The target, a DUF433 domain-containing protein from Cyanobacteriota: MSQIEIHSITLPLKVDEAGGIRVGQTRVTLDSLLVAYQSGSTPEEIAVQYPTLTLAEIYAGITYYLTHPQQVEEYLDQRRHQAEHRRQQIARDNNLVGLRQRLLDRRQS

The starting binder, a nanobody numbered sequentially along its chain: QLQLVESGGGLVQAGGSMRLSCAASRNIDKVIWGWHRQAPGKQRELVAKIGYRFQFYADSVKGRFTISRDNTKNTVYLQMNSLKVEDTAVYYCAAFVLEEGQEYWGQGTQVTVSS

Computed backbone of the complex, before any changes:
């Protein structure tokens, strides 16, 4: 009787051009998946929320985190810093747009 | 509209212990609590996080620090044992609220470890 053959699994994770990790052939990021998991969503609840992901892809992302927590937490923290920087830039730009509009409104009144 | 208030910081000798607390202004469901720290001249770094039935610790504090939560008090704690001078930093509480997609931060509390 031959032993069952255990095949390797290719993780369904790819780094996109912006440096984010995408899950499967979707636009769902590992970030979104892991934030839901860490917040208390079950893999099954995550599958409902992200219907383009298979349950296998969801578990693979979670398994990758559980086996590489330091590296993944560094990635998530870098993404947080990038998002904070981007929000600050957008807020500055929107303040300039809002100021311009208020000045234009005063001229019309 | 979530306010986080840290407490428990101060001065402690190396080898000592200290407990930080962070209380939220309201009940939160599906939340990730985090403690971060920023030493002078360094970037803010994650120290520990706790969510639903999971915990994470940075390697530099693993085995010495313990994060815990009390959902009835909307409070997260950081027990810091065997403190080292390099643990000196401003410690920040953070809460990510999944339903809102928002991360909230406290004002920080100073922890100073003297040799």

The site is mostly helical. The binder's CDR1 and CDR3 loops lie against target Val35 and Ser39, CDR2 reaches from target Gln38 to Gln70 and Glu73, and CDR3 also meets target Arg80. Every structure and outcome here is computed, and none comes from an experiment. All changes are to the binder.

## Variant 1

What happens with Arg53 to His, Phe56 to Tyr and Glu103 to Tyr?

Prediction: The variant ranks lower than the start. Tyr56 gains a hydrogen bond to target Gln70 but leaves Pro69, and binder Tyr57 loses its backbone bond to Gln70. Tyr103 trades a salt bridge with target Arg80 for packing, while position 53 still has no stable partner. No single change can be blamed.

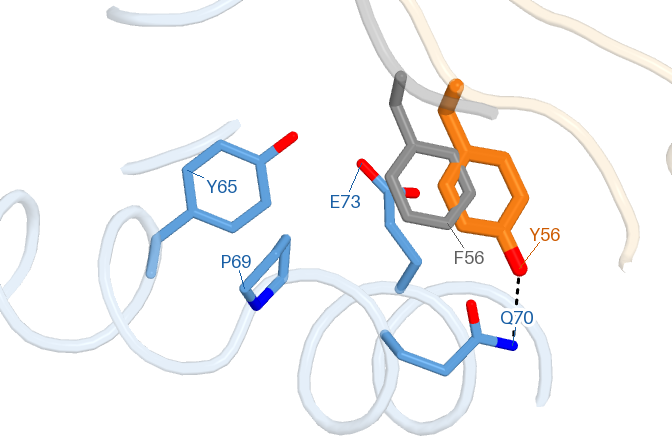
Phe56 to Tyr, with the old side chain gray, the new one orange, and target Tyr65, Pro69, Gln70 and Glu73 blue. Dashes in these pictures mark polar contacts in a single prediction; some don't hold up in repeat predictions, and the text doesn't count them.

## Variant 2

How about Ile32 to Thr, Lys49 to Arg and Phe56 to Asn?

Prediction: Binding is less likely, by the model, and the nanobody cannot be placed reliably. Ile32 lay against target Val35, Gln38 and Ser39, and Phe56 against Pro69, Gln70 and Glu73. Smaller polar replacements may cover these surfaces poorly, though Arg49 could also contribute.

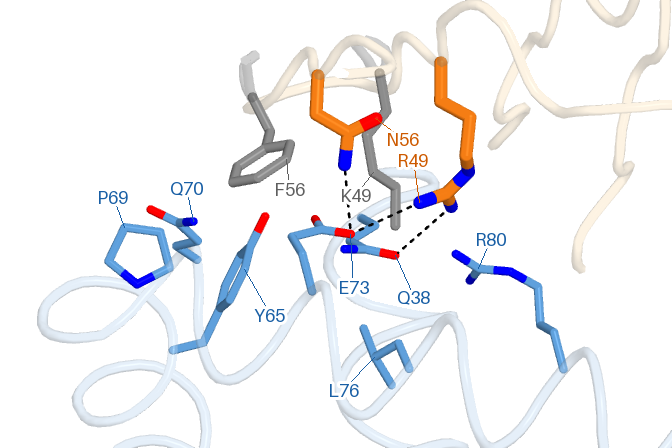
Lys49 to Arg and Phe56 to Asn, with target residues including Gln38, Pro69, Gln70 and Glu73.

## Variant 3

What does Lys49 to Thr do alone?

Prediction: The calculation strongly disfavors it and finds no dependable arrangement. Lys49 hydrogen-bonded to target Gln38 and formed a salt bridge with Glu73. Threonine is uncharged and probably too short to link them.

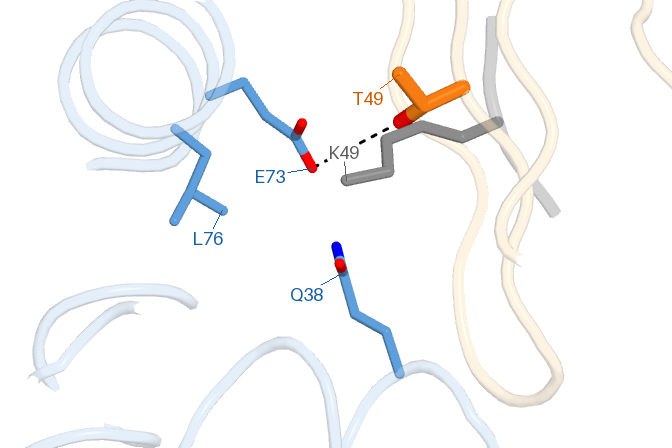
Lys49 to Thr beside target Gln38, Glu73 and Leu76.

## Variant 4

And Phe56 to Val?

Prediction: This is a poorer predicted binder. The ring spanned target Pro69, Gln70 and Glu73, whereas valine reaches only Glu73. Binder Val31 gains a backbone bond, but Lys49 loses its hydrogen bond and Arg44 its salt bridge. The surface seems to need breadth as well as hydrophobicity.

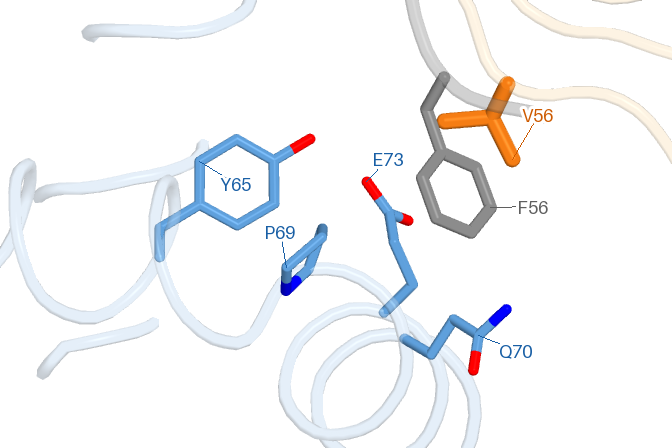
Phe56 to Val beside target Tyr65, Pro69, Gln70 and Glu73.

## Variant 5

What follows from Glu103 to Lys?

Prediction: The design ranks far lower, with its placement uncertain. Glutamate paired with target Arg80, so lysine plausibly replaces attraction with repulsion.

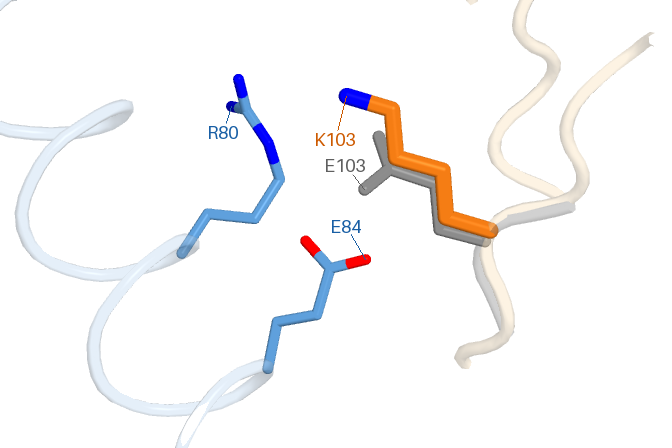
Glu103 to Lys with target Arg80 and Glu84.

## Variant 6

Where do Lys49 to Leu, Phe54 to Glu and Glu103 to Tyr lead?

Prediction: The model makes binding far less likely and yields no trustworthy complex. The changes remove the charges that paired with target Glu73 and Arg80, plus the ring against Gln38. Variant 3 suggests that losing Lys49 could be enough.

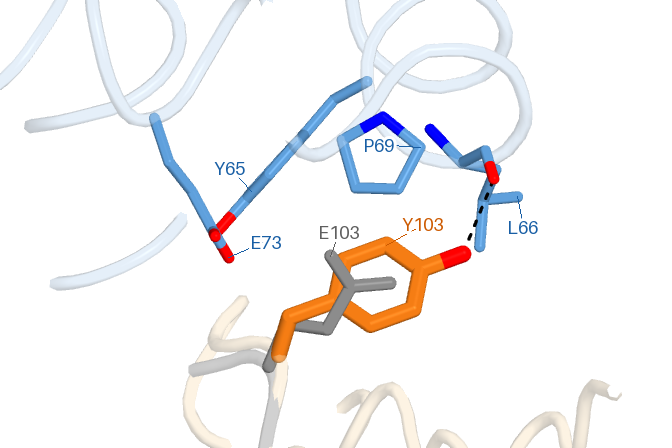
Glu103 to Tyr, with the old binder overlaid on the new pose, near target Tyr65, Leu66, Pro69 and Glu73.

## Variant 7

What about Tyr52 to Gly?

Prediction: The variant ranks far higher and becomes the running best. Glycine keeps the backbone hydrogen bond to target Gln38 while giving up packing against Gly40. Binder Val31 gains a backbone bond with target Ser39, and binder Arg44 loses its salt bridge to target Glu84. Removing the ring may let the loop settle more comfortably, though the contacts hardly explain so large a gain.

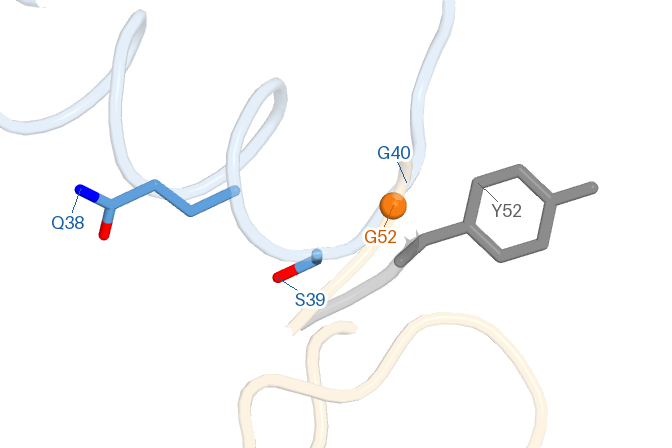
Tyr52 to Gly beside target Gln38, Ser39 and Gly40.

## Variant 8

With Gly52 carried forward, how does Phe96 to Tyr fare?

Prediction: It ranks about level and is not kept. Either ring rests against target Val35, so the hydroxyl appears to add little. Binder Glu103 loses its salt bridge to target Arg80 without evident cost.

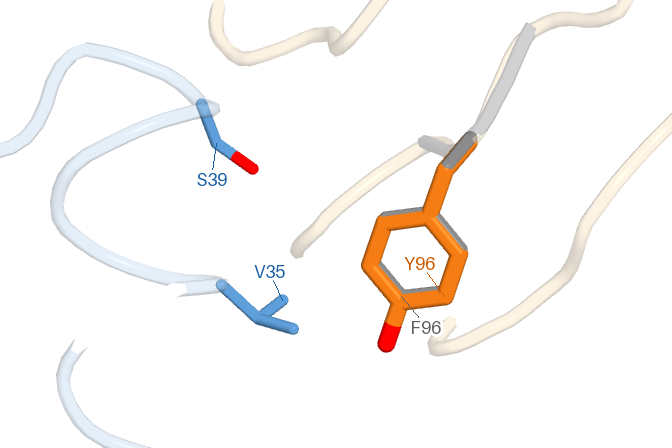
Phe96 to Tyr beside target Val35 and Ser39.

## Variant 9

What comes of Gly52 to Pro, Phe54 to Val and Phe56 to Tyr?

Prediction: Modelled binding is about the same, so the running best stays. Proline, lacking a backbone NH, loses the bond to target Gln38 but lies against Ser39 and Gly40. Val54 retains only target Gln38, and Tyr56 only Glu73. New framework contacts with target His81 and Glu84 may compensate.

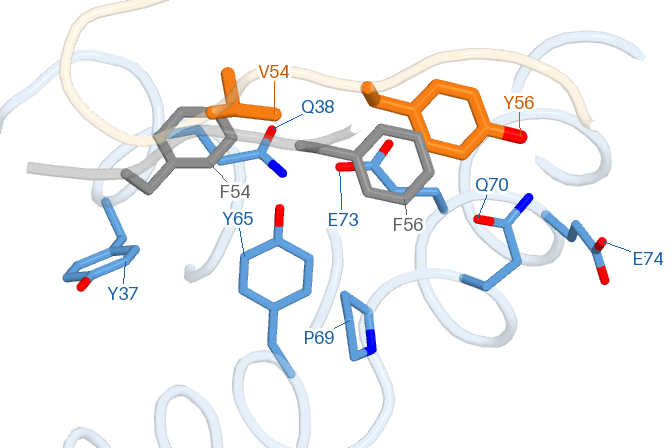
Phe56 to Tyr and Phe54 to Val, with target residues including Gln38, Tyr65, Gln70 and Glu73.

## Variant 10

What is the effect of Lys30 to Ala?

Prediction: The nanobody is predicted to bind far more weakly. Lysine lay along target Ser39 and Gly40 and paired with Glu45, while alanine only grazes Ser39. The binder shifts, losing contacts at its Val31 and Leu98, which suggests that Lys30 anchors this region.

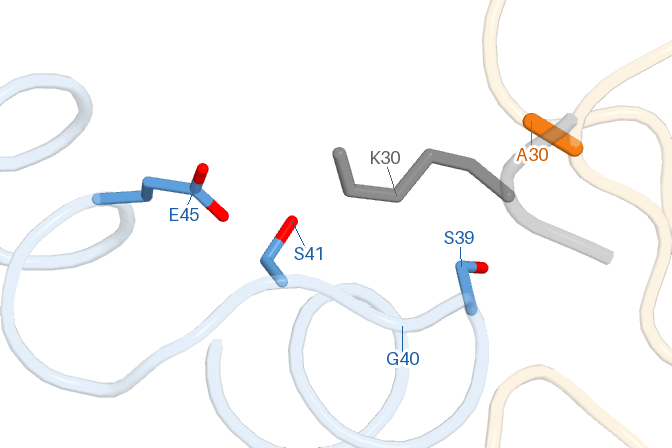
Lys30 to Ala with target Ser39, Gly40, Ser41 and Glu45.

## Variant 11

How do Lys30 to Tyr, Lys49 to Arg and Leu98 to Tyr compare?

Prediction: Together they rank far lower. Tyr30 preserves the packing but not the salt bridge to target Glu45. Arg49 keeps lysine's contacts yet brings its positive charge near target Arg80, which loses its pairing with binder Glu103. These electrostatic costs may outweigh Tyr98's added contacts with target Val35 and Gln49.

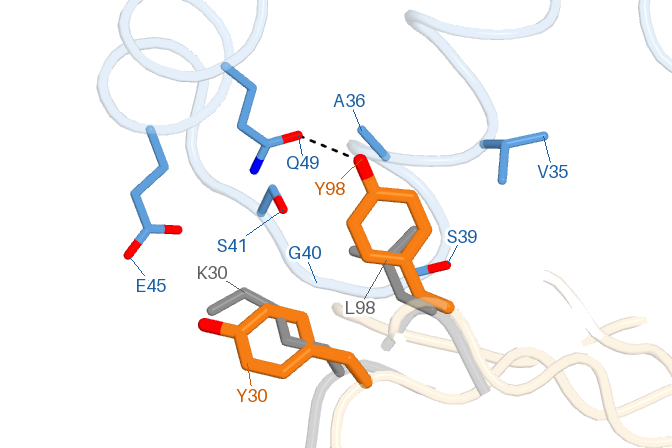
Leu98 to Tyr and Lys30 to Tyr, with target residues including Val35, Ser39, Glu45 and Gln49.

## Variant 12

What happens with Phe56 to Ser, Tyr57 to Leu and Glu103 to Asn?

Prediction: This is a far poorer predicted binder. The old residues held target Pro69, Gln70, Glu73 and Arg80, but no replacement finds a lasting partner. The binder moves, and although its Arg53 gains contacts, Lys49 loses its hydrogen bond to target Gln38. Losing the ring at 56 probably contributes.

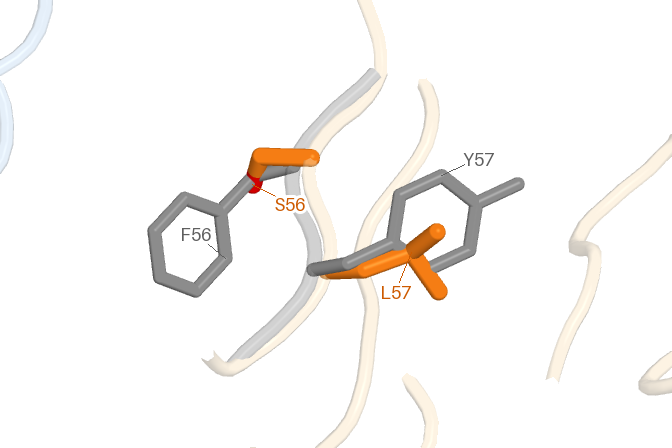
Phe56 to Ser and Tyr57 to Leu, with the old binder overlaid on the new pose and no target residue near enough to draw.

## Variant 13

What about Arg53 to His, Phe54 to Val and Phe56 to Tyr?

Prediction: The ranking is essentially unchanged, and nothing is kept. Arg53 merely brushed the target, whereas His53 hydrogen-bonds to the backbone of target Tyr37, Gln38 and Ser41 and nestles against Tyr37 and Gly40. Losses may offset this: Val54 leaves target Tyr65, Tyr56 leaves Pro69, and binder Tyr57 and Asp59 lose contacts with target Gln70.

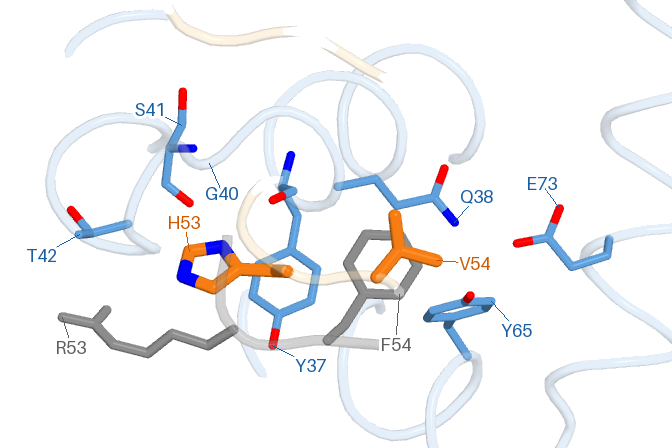
Arg53 to His and Phe54 to Val, with target residues including Tyr37, Gln38, Ser41 and Tyr65.

## Variant 14

And Arg53 to His and Phe54 to Val with Glu103 to Tyr?

Prediction: The calculation favors this combination, which becomes the running best. His53 and Val54 sit as in variant 13. Tyr103 exchanges the salt bridge for packing against target Arg80, joined by binder Trp105, and aromatic rings suit arginine's flat charged group. The edge over variant 13 could come from Tyr103, from keeping Phe56, or both.

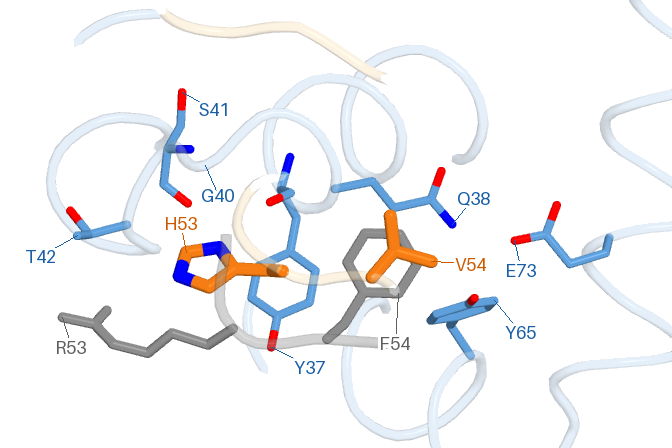
Arg53 to His and Phe54 to Val near target Tyr37, Gln38, Gly40, Ser41 and Tyr65.

## Variant 15

From this design, what do His53 to Arg, Phe56 to Tyr and Phe96 to Tyr bring?

Prediction: Binding is less likely, by the model. Both tyrosines preserve the earlier packing, but Arg53 loses histidine's bonds to the target backbone, and binder Tyr57 loses its bond to target Gln70. Either loss could matter.

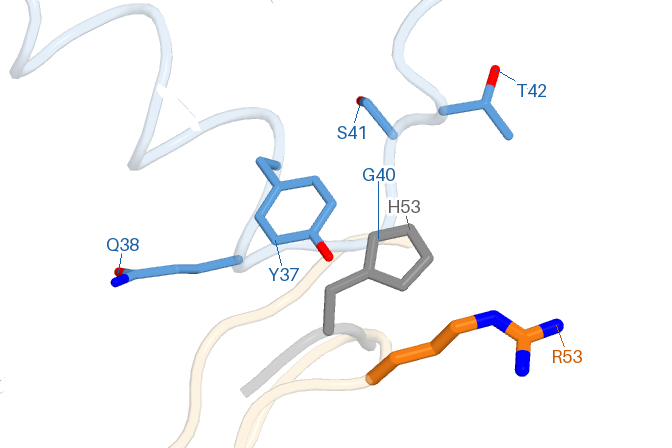
His53 to Arg with target Tyr37, Gln38, Gly40, Ser41 and Thr42.

## Variant 16

How about Ile32 to Val, Val54 to Phe and Phe96 to Glu?

Prediction: The variant ranks lower. Val32 no longer reaches target Val35, and Glu96 sets a charge against that nonpolar side chain, probably a poor match. Phe54 regains target Tyr65, but binder His53 lets go of target Tyr37 and Gln38. These effects cannot be separated.

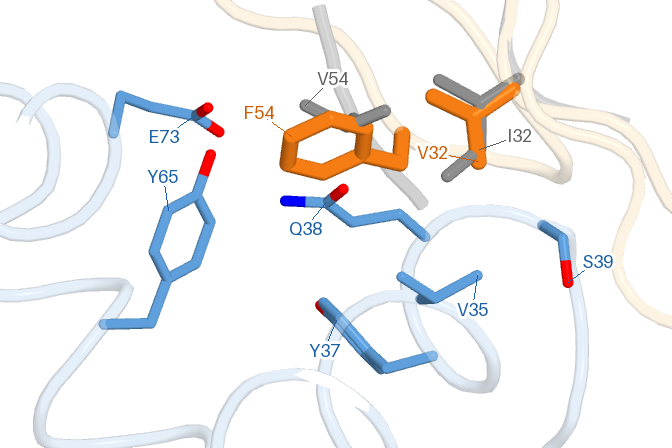
Ile32 to Val and Val54 to Phe, with target residues including Val35, Tyr37, Gln38 and Tyr65.

## Variant 17

What follows from Ile32 to Leu, Lys49 to Leu and Ala58 to His?

Prediction: The design is predicted to bind far more weakly. Leu32 retains only target Gln38, and position 58 still just skims Gln70. Leu49 supplies neither the hydrogen bond to target Gln38 nor the salt bridge to Glu73, the likeliest cause given variant 3.

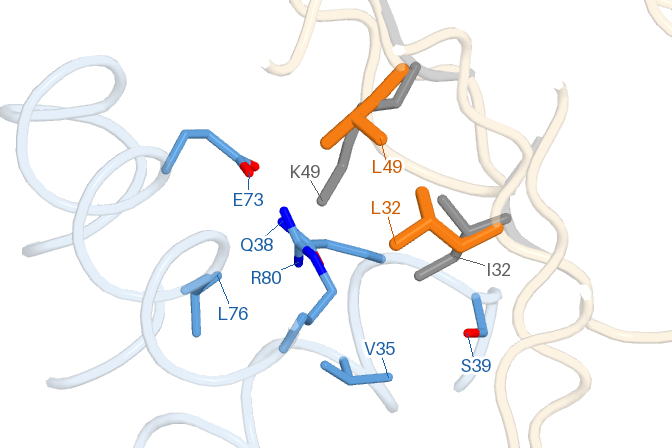
Ile32 to Leu and Lys49 to Leu, with target residues including Val35, Gln38, Ser39 and Glu73.

## Variant 18

Where do Lys30 to Asn, Val54 to Tyr and Tyr57 to Arg lead?

Prediction: They are strongly disfavored by the calculation. The nanobody docks differently, with Asn30 against target Leu13, Lys14 and Val15, Tyr54 at target Glu17 and Ala18, and Arg57 unpartnered. Losing the salt bridge to target Glu45 may help release it from the original site.

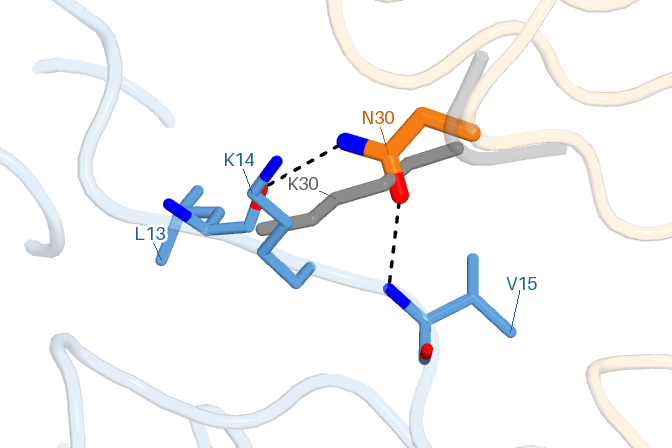
Lys30 to Asn, with the old binder overlaid on the new pose, near target Leu13, Lys14 and Val15.

## What the target wants

The overall best is variant 14, a far better predicted binder than the start, with a confidently modelled interface. It carries Tyr52 to Gly, Arg53 to His, Phe54 to Val and Glu103 to Tyr.

Its sequence: QLQLVESGGGLVQAGGSMRLSCAASRNIDKVIWGWHRQAPGKQRELVAKIGGHVQFYADSVKGRFTISRDNTKNTVYLQMNSLKVEDTAVYYCAAFVLEEGQYYWGQGTQVTVSS

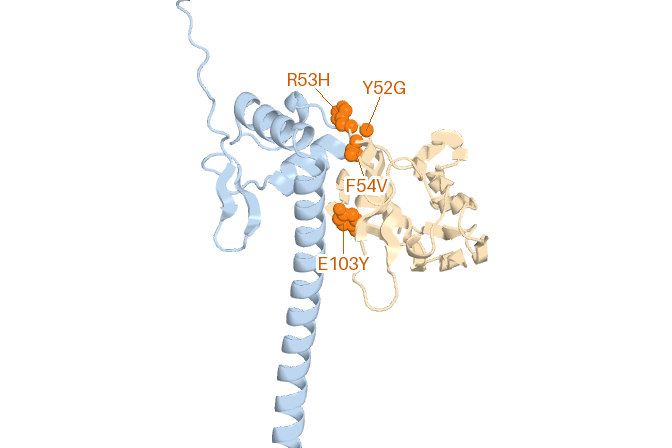
The final complex, with the target pale blue, the binder pale orange and the side chains that differ from the start as orange spheres.

The predictions favor lysines at binder positions 30 and 49, paired with target Glu45 and Glu73. Every variant replacing either ranks lower, even those with arginine at 49.

Along the target backbone from Tyr37 to Ser41, they favor a compact, hydrogen-bonding CDR2. Gly52 is the only gain traced to a single change, though proline is tolerated there in one combination. His53 makes its backbone bonds in designs with Gly52, and it appears to work well beside Val54.

They also favor a ring at binder position 56, preferably phenylalanine, over target Pro69, Gln70 and Glu73. Target Val35 is best served by binder Ile32 and an aromatic residue at 96. Target Arg80 accepts glutamate or tyrosine at binder position 103.

The calculations argue against removing either lysine, shrinking position 56 or putting a positive charge at 103. Less certainly, they also disfavor a charged side chain against target Val35.